Engineer: The target is an AprI/Inh family metalloprotease inhibitor from Pseudomonadota.

Target sequence: MASSLVLPSAGSLAGQWVITDKGVSCRVRLETQEMSSANGYALTLLTPCPEQLLPASSVAWRPAPDGIELLAHDGSSTVFFSREGNHYRSDIWNDTGKILKRKAG

Starting binder: SSKIEKEVREFIEEQLEKYPELAKIDMSSPEFRELFRELVRPLKEFAEKNNIPWYLVQKILIRLMRKYFKNNDYELMLEVMNE

Predicted complex (target, then binder):
Amino acid sequence: MASSLVLPSAGSLAGQWVITDKGVSCRVRLETQEMSSANGYALTLLTPCPEQLLPASSVAWRPAPDGIELLAHDGSSTVFFSREGNHYRSDIWNDTGKILKRKAG
Amino acid sequence: SSKIEKEVREFIEEQLEKYPELAKIDMSSPEFRELFRELVRPLKEFAEKNNIPWYLVQKILIRLMRKYFKNNDYELMLEVMNE
């Protein structure tokens, strides 16, 4: 038990989130509608997202034990957000990576 | 720390190179589960011999699977890693 990672449910992570990097942001919705080709769930853009913030190929997502994975149609990873308390940070070398947070209110 | 993480990463990458057929097999197949079990076995031994927390090895393996494989099934991988 103590040595095992836990996989959160899609329902627990579903809803509206904001991706932010270097003062630029966009809103997305993590859906619970399945996308079997990606072994994941649908991702919906609620506002335009620049390519540098979110690769245009990002059309799905799945829960991971260590974060939230965004996916291309074929299930390959486009961005991975590692869990950091109440928000998620993209898995890069520095602390200026992309931030994924729940949309408040 | 980062030195230990690098050693773990390099060992896992070495083991992954011994099983190139994993990339050719659908992760949902029984063949994948069996080969993944064969991959995990030396990782458990490595962690025990070097007094490395299994949680750290699991985390790094999952990260590498995301890098090299698509359609990852975390439930399956965790199930095998925790046998």

All structures and outcomes here are computed predictions, with no experimental measurement behind them.

The first candidate is N71→S. In the binder, this loop asparagine hydrogen-bonds with target N39, D74 and G75. What happens?

Analyst: The substitution is expected to reduce affinity, so the starting binder remains the baseline. Serine only grazes target R62 and G75, and is probably too short to sustain the loop's hydrogen bonds.

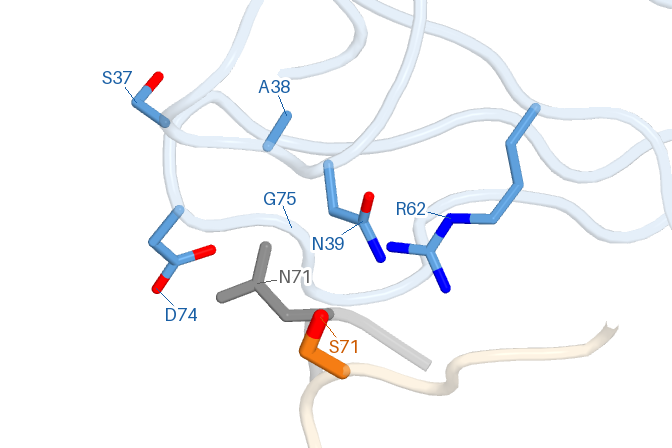
N71→S, with the old side chain gray, the new one orange, and target residues including N39, R62, D74 and G75 blue. These views use one predicted model apiece and draw its polar contacts as dashes; the description keeps to bonds found in a majority of the models.

Engineer: Next door, binder N72 hydrogen-bonds through its backbone to target N39 and R62. What about N72→L?

Analyst: That is expected to enhance affinity and becomes the baseline. Leucine keeps only the R62 bond. Elsewhere two salt bridges disappear, while binder Y55, I60 and R63 gain packing against target S4, W93 and F80, respectively. The benefit may come from the binder settling differently on the target.

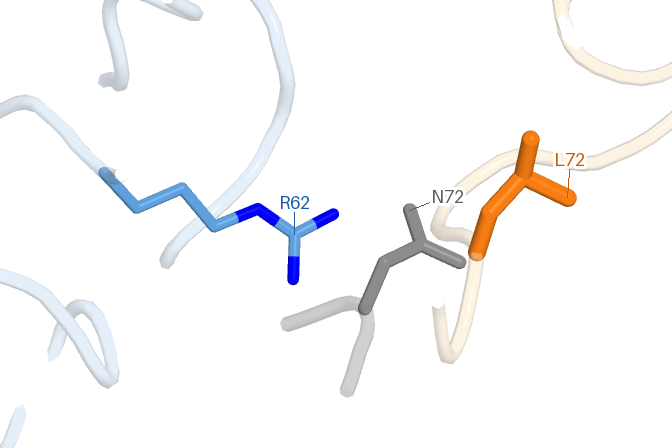
N72→L beside target R62.

Engineer: Y55→K/R63→A changes helix 4 twice. The tyrosine lies against target S3, S4 and L5, with a backbone hydrogen bond to S3. The arginine touches target F80 and I92 and bonds to S82.

Analyst: Predicted affinity is about the same, and the baseline stays. Lysine loses the backbone bond but keeps the packing and adds a salt bridge to target D66, while alanine hardly reaches target I92 and W93. Gains and losses may cancel.

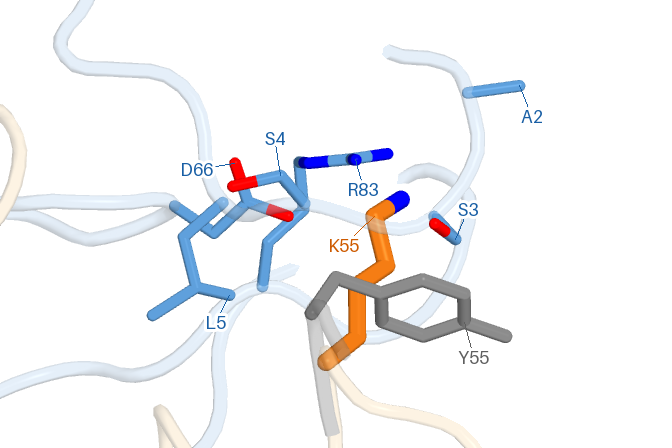
Y55→K with target S3, S4, L5 and D66.

Engineer: And S2→R, where the helix 1 serine has no steady contact with the target?

Analyst: No real change in affinity is expected, so serine stays. Arginine touches target N94 and pairs with D95, but also approaches target R89, whose like charge could offset the attraction.

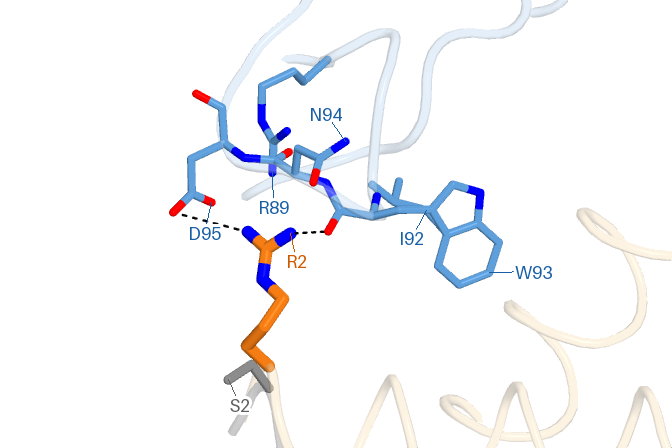
S2→R near target R89, N94 and D95.

Engineer: How does R63→H fare, given the arginine's contacts with target F80, S82 and I92?

Analyst: It is expected to leave affinity about level and is not kept. Histidine rests against target I92 and W93 and hydrogen-bonds to the latter, apparently trading one set of contacts for a comparable one.

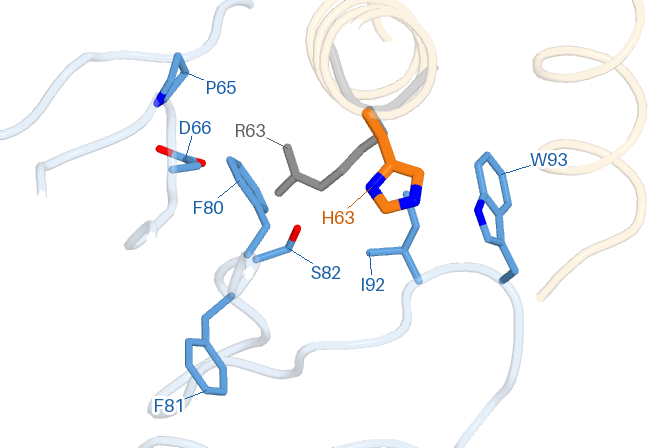
R63→H among target F80, S82, I92 and W93.

Engineer: Binder I62, in helix 4, sits against target P65. What does I62→L do?

Analyst: It is expected to enhance affinity, and joins N72→L in the baseline. Leucine reaches both P65 and D66 on the target. Binder R66 switches its salt bridge from target E69 to D66, and binder N82 bonds to the target L5 backbone. Leucine branches farther from the backbone than isoleucine, which plausibly suits both the helix and this surface.

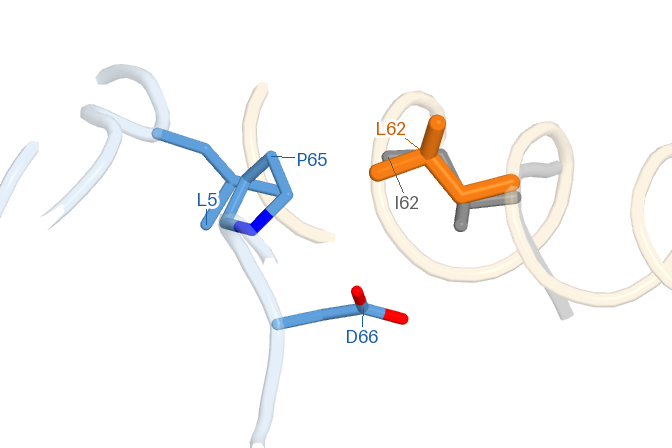
I62→L with target L5, P65 and D66.

Engineer: Consider R9→F/Y55→I. The helix 1 arginine leans on target W93. The tyrosine now touches target M1, S4 and L5 and retains its backbone bond to S3.

Analyst: Together they are expected to reduce affinity, so neither is adopted. Phenylalanine only brushes W93, and isoleucine contacts S3, S4 and L5 without the backbone bond. Poorer fit at either position could be responsible.

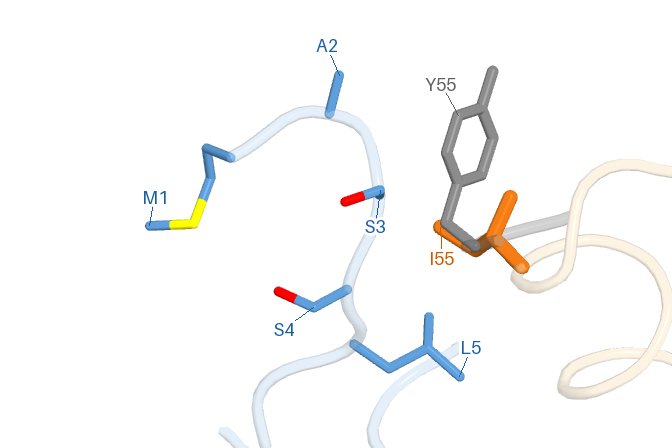
Y55→I alongside target residues M1 through L5.

Engineer: In helix 5, binder L78 nestles against target L5, V6, L7 and P65. What comes of L78→Y?

Analyst: A large reduction in affinity is expected, and leucine stays. Tyrosine keeps those neighbours and even bonds to the L5 backbone, but binder L62 and R66 lose their contacts with target D66. The bulkier ring may push helix 4 out of position.

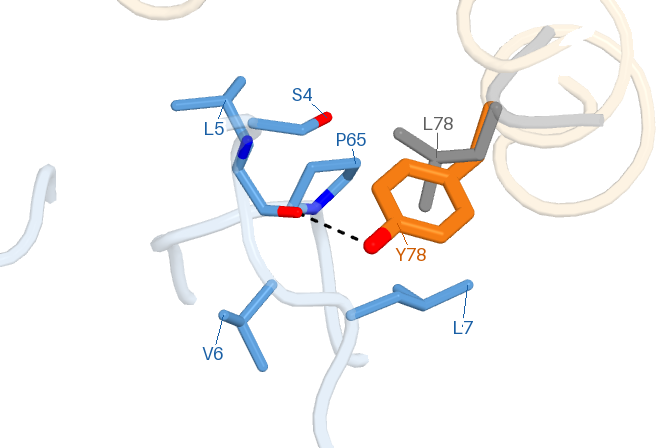
L78→Y with target L5, V6, L7 and P65.

Engineer: What about Q58→F/R66→F, both in helix 4? The glutamine touches target S4 and L5 and bonds to the L5 backbone. The arginine pairs with target D66 and lies against F80.

Analyst: This candidate is expected to reduce affinity sharply and is set aside. Binder F58 meets target L5 and P65, and binder F66 meets target E69 and F80, while binder Y55 loses its hold on target S3 through L5. Neither ring can replace the lost hydrogen bond or salt bridge, a likely cost, though their shares cannot be separated.

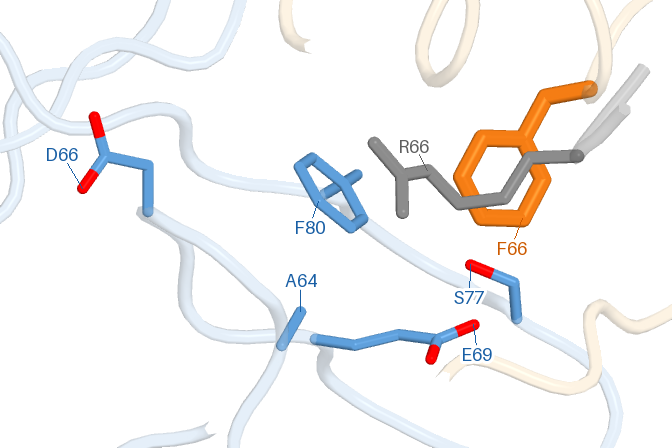
R66→F near target D66, E69 and F80.

Engineer: Suppose Q58→M alone replaces that glutamine, with its packing on target S4 and L5 and its backbone partner at L5.

Analyst: Methionine is expected to reduce affinity, leaving the baseline as it is. It only packs against L5, and binder Y55 loses its bond to target S3. This stretch of target backbone seems to favor a hydrogen-bonding partner, which the amide provides.

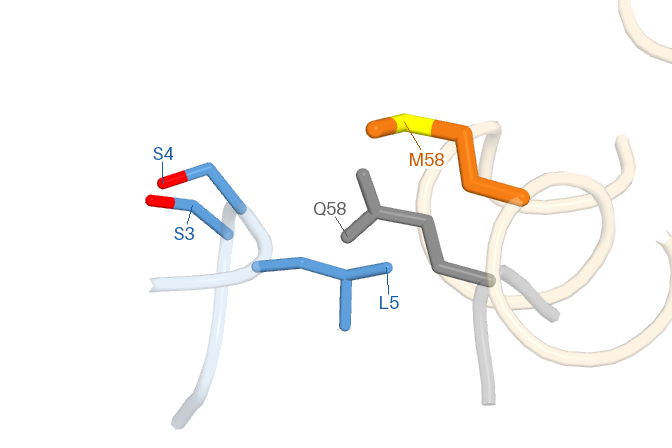
Q58→M beside target S3, S4 and L5.

Engineer: Y55→V/L62→M replaces the tyrosine on target M1, S3, S4 and L5, and the leucine on target P65 and D66. The result?

Analyst: Reduced affinity is expected, so both are dropped. Methionine keeps leucine's partners, but valine reaches only L5. Less coverage of the target's N-terminus is a plausible cause, although methionine could contribute too.

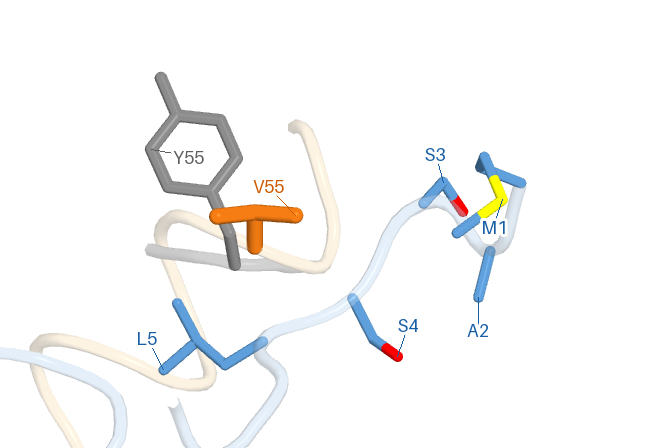
Y55→V with target residues M1 through L5.

Engineer: Binder K59, in helix 4, touches target D66. Does K59→R matter?

Analyst: Affinity is expected to hold steady, and lysine remains. Arginine touches the same aspartate with the same charge, which probably makes the two interchangeable here.

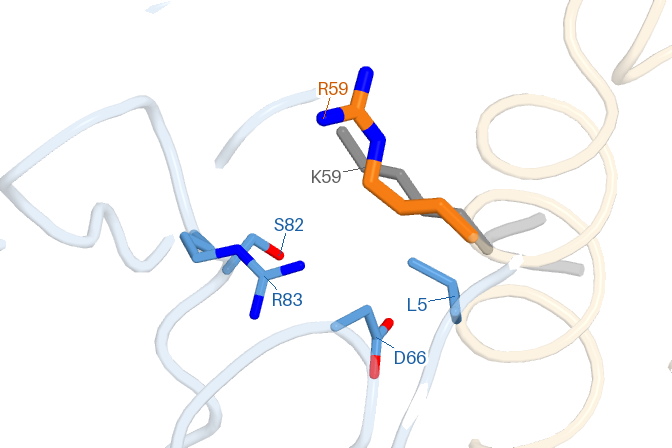
K59→R near target L5, D66, S82 and R83.

Engineer: And N82→H, where the helix 5 asparagine bonds to the backbone of target L5?

Analyst: The prediction is essentially unchanged affinity, so the baseline keeps asparagine. Histidine preserves that bond and adds one to target S4. The addition may do little more than replace a bond to water.

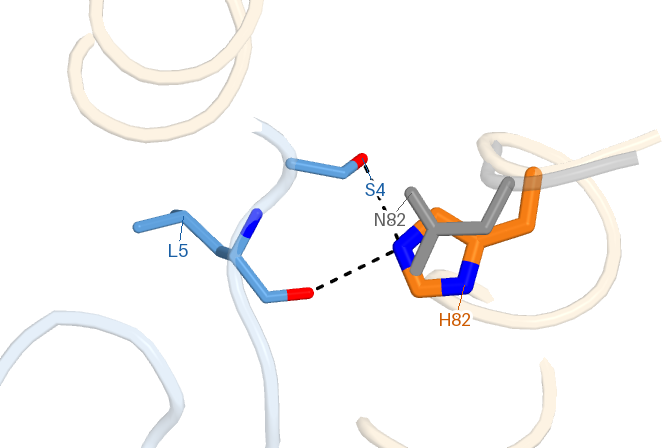
N82→H beside target S4 and L5.

Engineer: What does Q58→R do in place of the glutamine that touches target S4 and bonds to the L5 backbone?

Analyst: It is expected to reduce affinity and is not carried forward. Arginine still touches S4 and L5 but bonds to the target S3 backbone instead, and binder L62 and R66 lose their contacts with target D66. Every replacement for Q58 has lost the L5 bond, suggesting that glutamine's reach matters as well as its polarity.

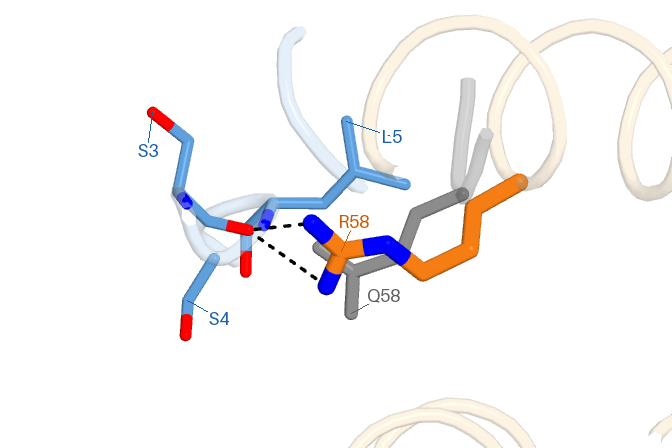
Q58→R with target S3, S4 and L5.

Engineer: Binder Y74, in helix 5, lies against target L7, R62, A64 and P65 and hydrogen-bonds to E69. What about Y74→F?

Analyst: Removing the hydroxyl is expected to reduce affinity greatly, so tyrosine stays. Phenylalanine loses the E69 bond and touches only A64 and P65. Binder L72 and N82 lose their hydrogen bonds to the target as well. The hydroxyl probably anchors the ring and, through it, the surrounding interface.

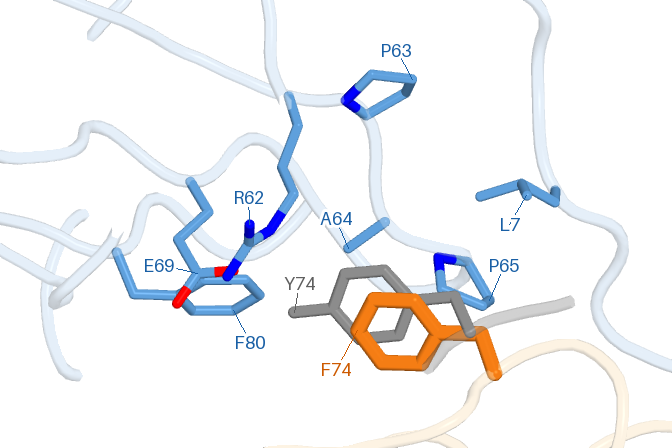
Y74→F among target L7, R62, A64, P65 and E69.

Engineer: Now E5→M/N71→S. The helix 1 glutamate has no steady target contact, and the loop asparagine currently bonds to target R62 and the G75 backbone.

Analyst: The pair is expected to enhance affinity and becomes the baseline. Methionine settles against target I92 and W93, serine keeps the R62 bond, and binder K59 gains a bond to the target R83 backbone. The new hydrophobic contact is a tempting explanation, since N71→S alone was unfavorable. That was on a different baseline, however, so neither substitution can take sole credit.

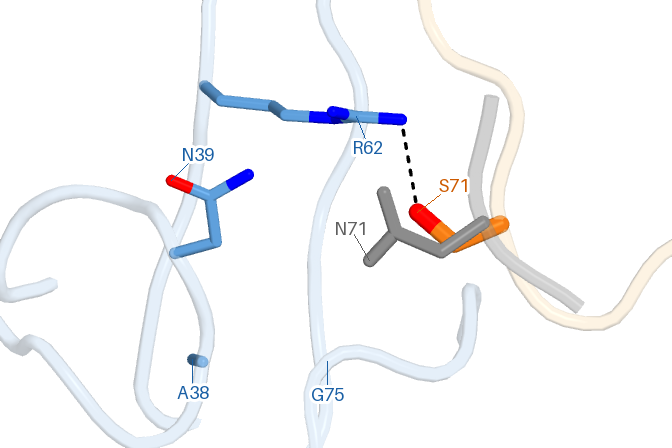
N71→S near target A38, N39, R62 and G75.

Engineer: Which design is best overall?

Analyst: The one carrying E5→M/I62→L/N71→S/N72→L. These substitutions together are expected to enhance affinity greatly over the start, and the interface is predicted with confidence.

Final binder: SSKIMKEVREFIEEQLEKYPELAKIDMSSPEFRELFRELVRPLKEFAEKNNIPWYLVQKILLRLMRKYFKSLDYELMLEVMNE

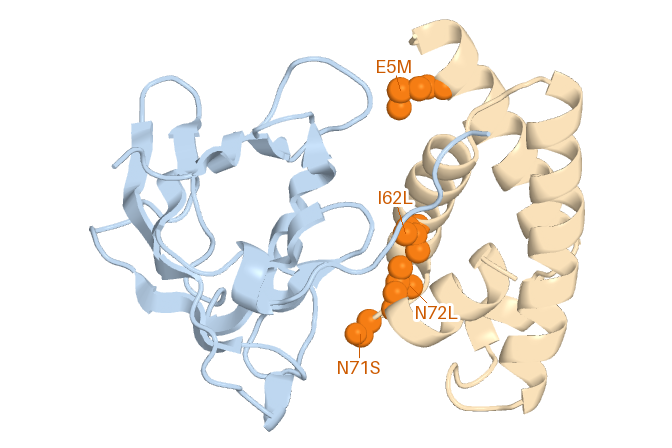
The final complex, with the target pale blue, the binder pale orange and side chains that differ from the start as orange spheres.

Engineer: What does this target want from a binder?

Analyst: The predictions favor helices 4 and 5 covering the target's N-terminal stretch and the region around its P65. Binder position 74 calls for tyrosine, whose hydroxyl reaches target E69, and position 58 for glutamine, which bonds to the target L5 backbone. Leucine suits binder positions 62 and 78, both against target P65, and also loop position 72, where its effect seems indirect.

With less certainty, because the evidence comes from paired substitutions, they favor methionine at binder position 5 against target I92 and W93, arginine at 66 opposite target D66, and a long side chain at 55. Binder positions 2, 59, 63 and 82 tolerate the alternatives tried.

They disfavor stripping the polar groups from binder positions 58 and 74, or placing a bulky aromatic at 78. An added hydrogen bond appears to be worth little when the substitution loosens contacts elsewhere.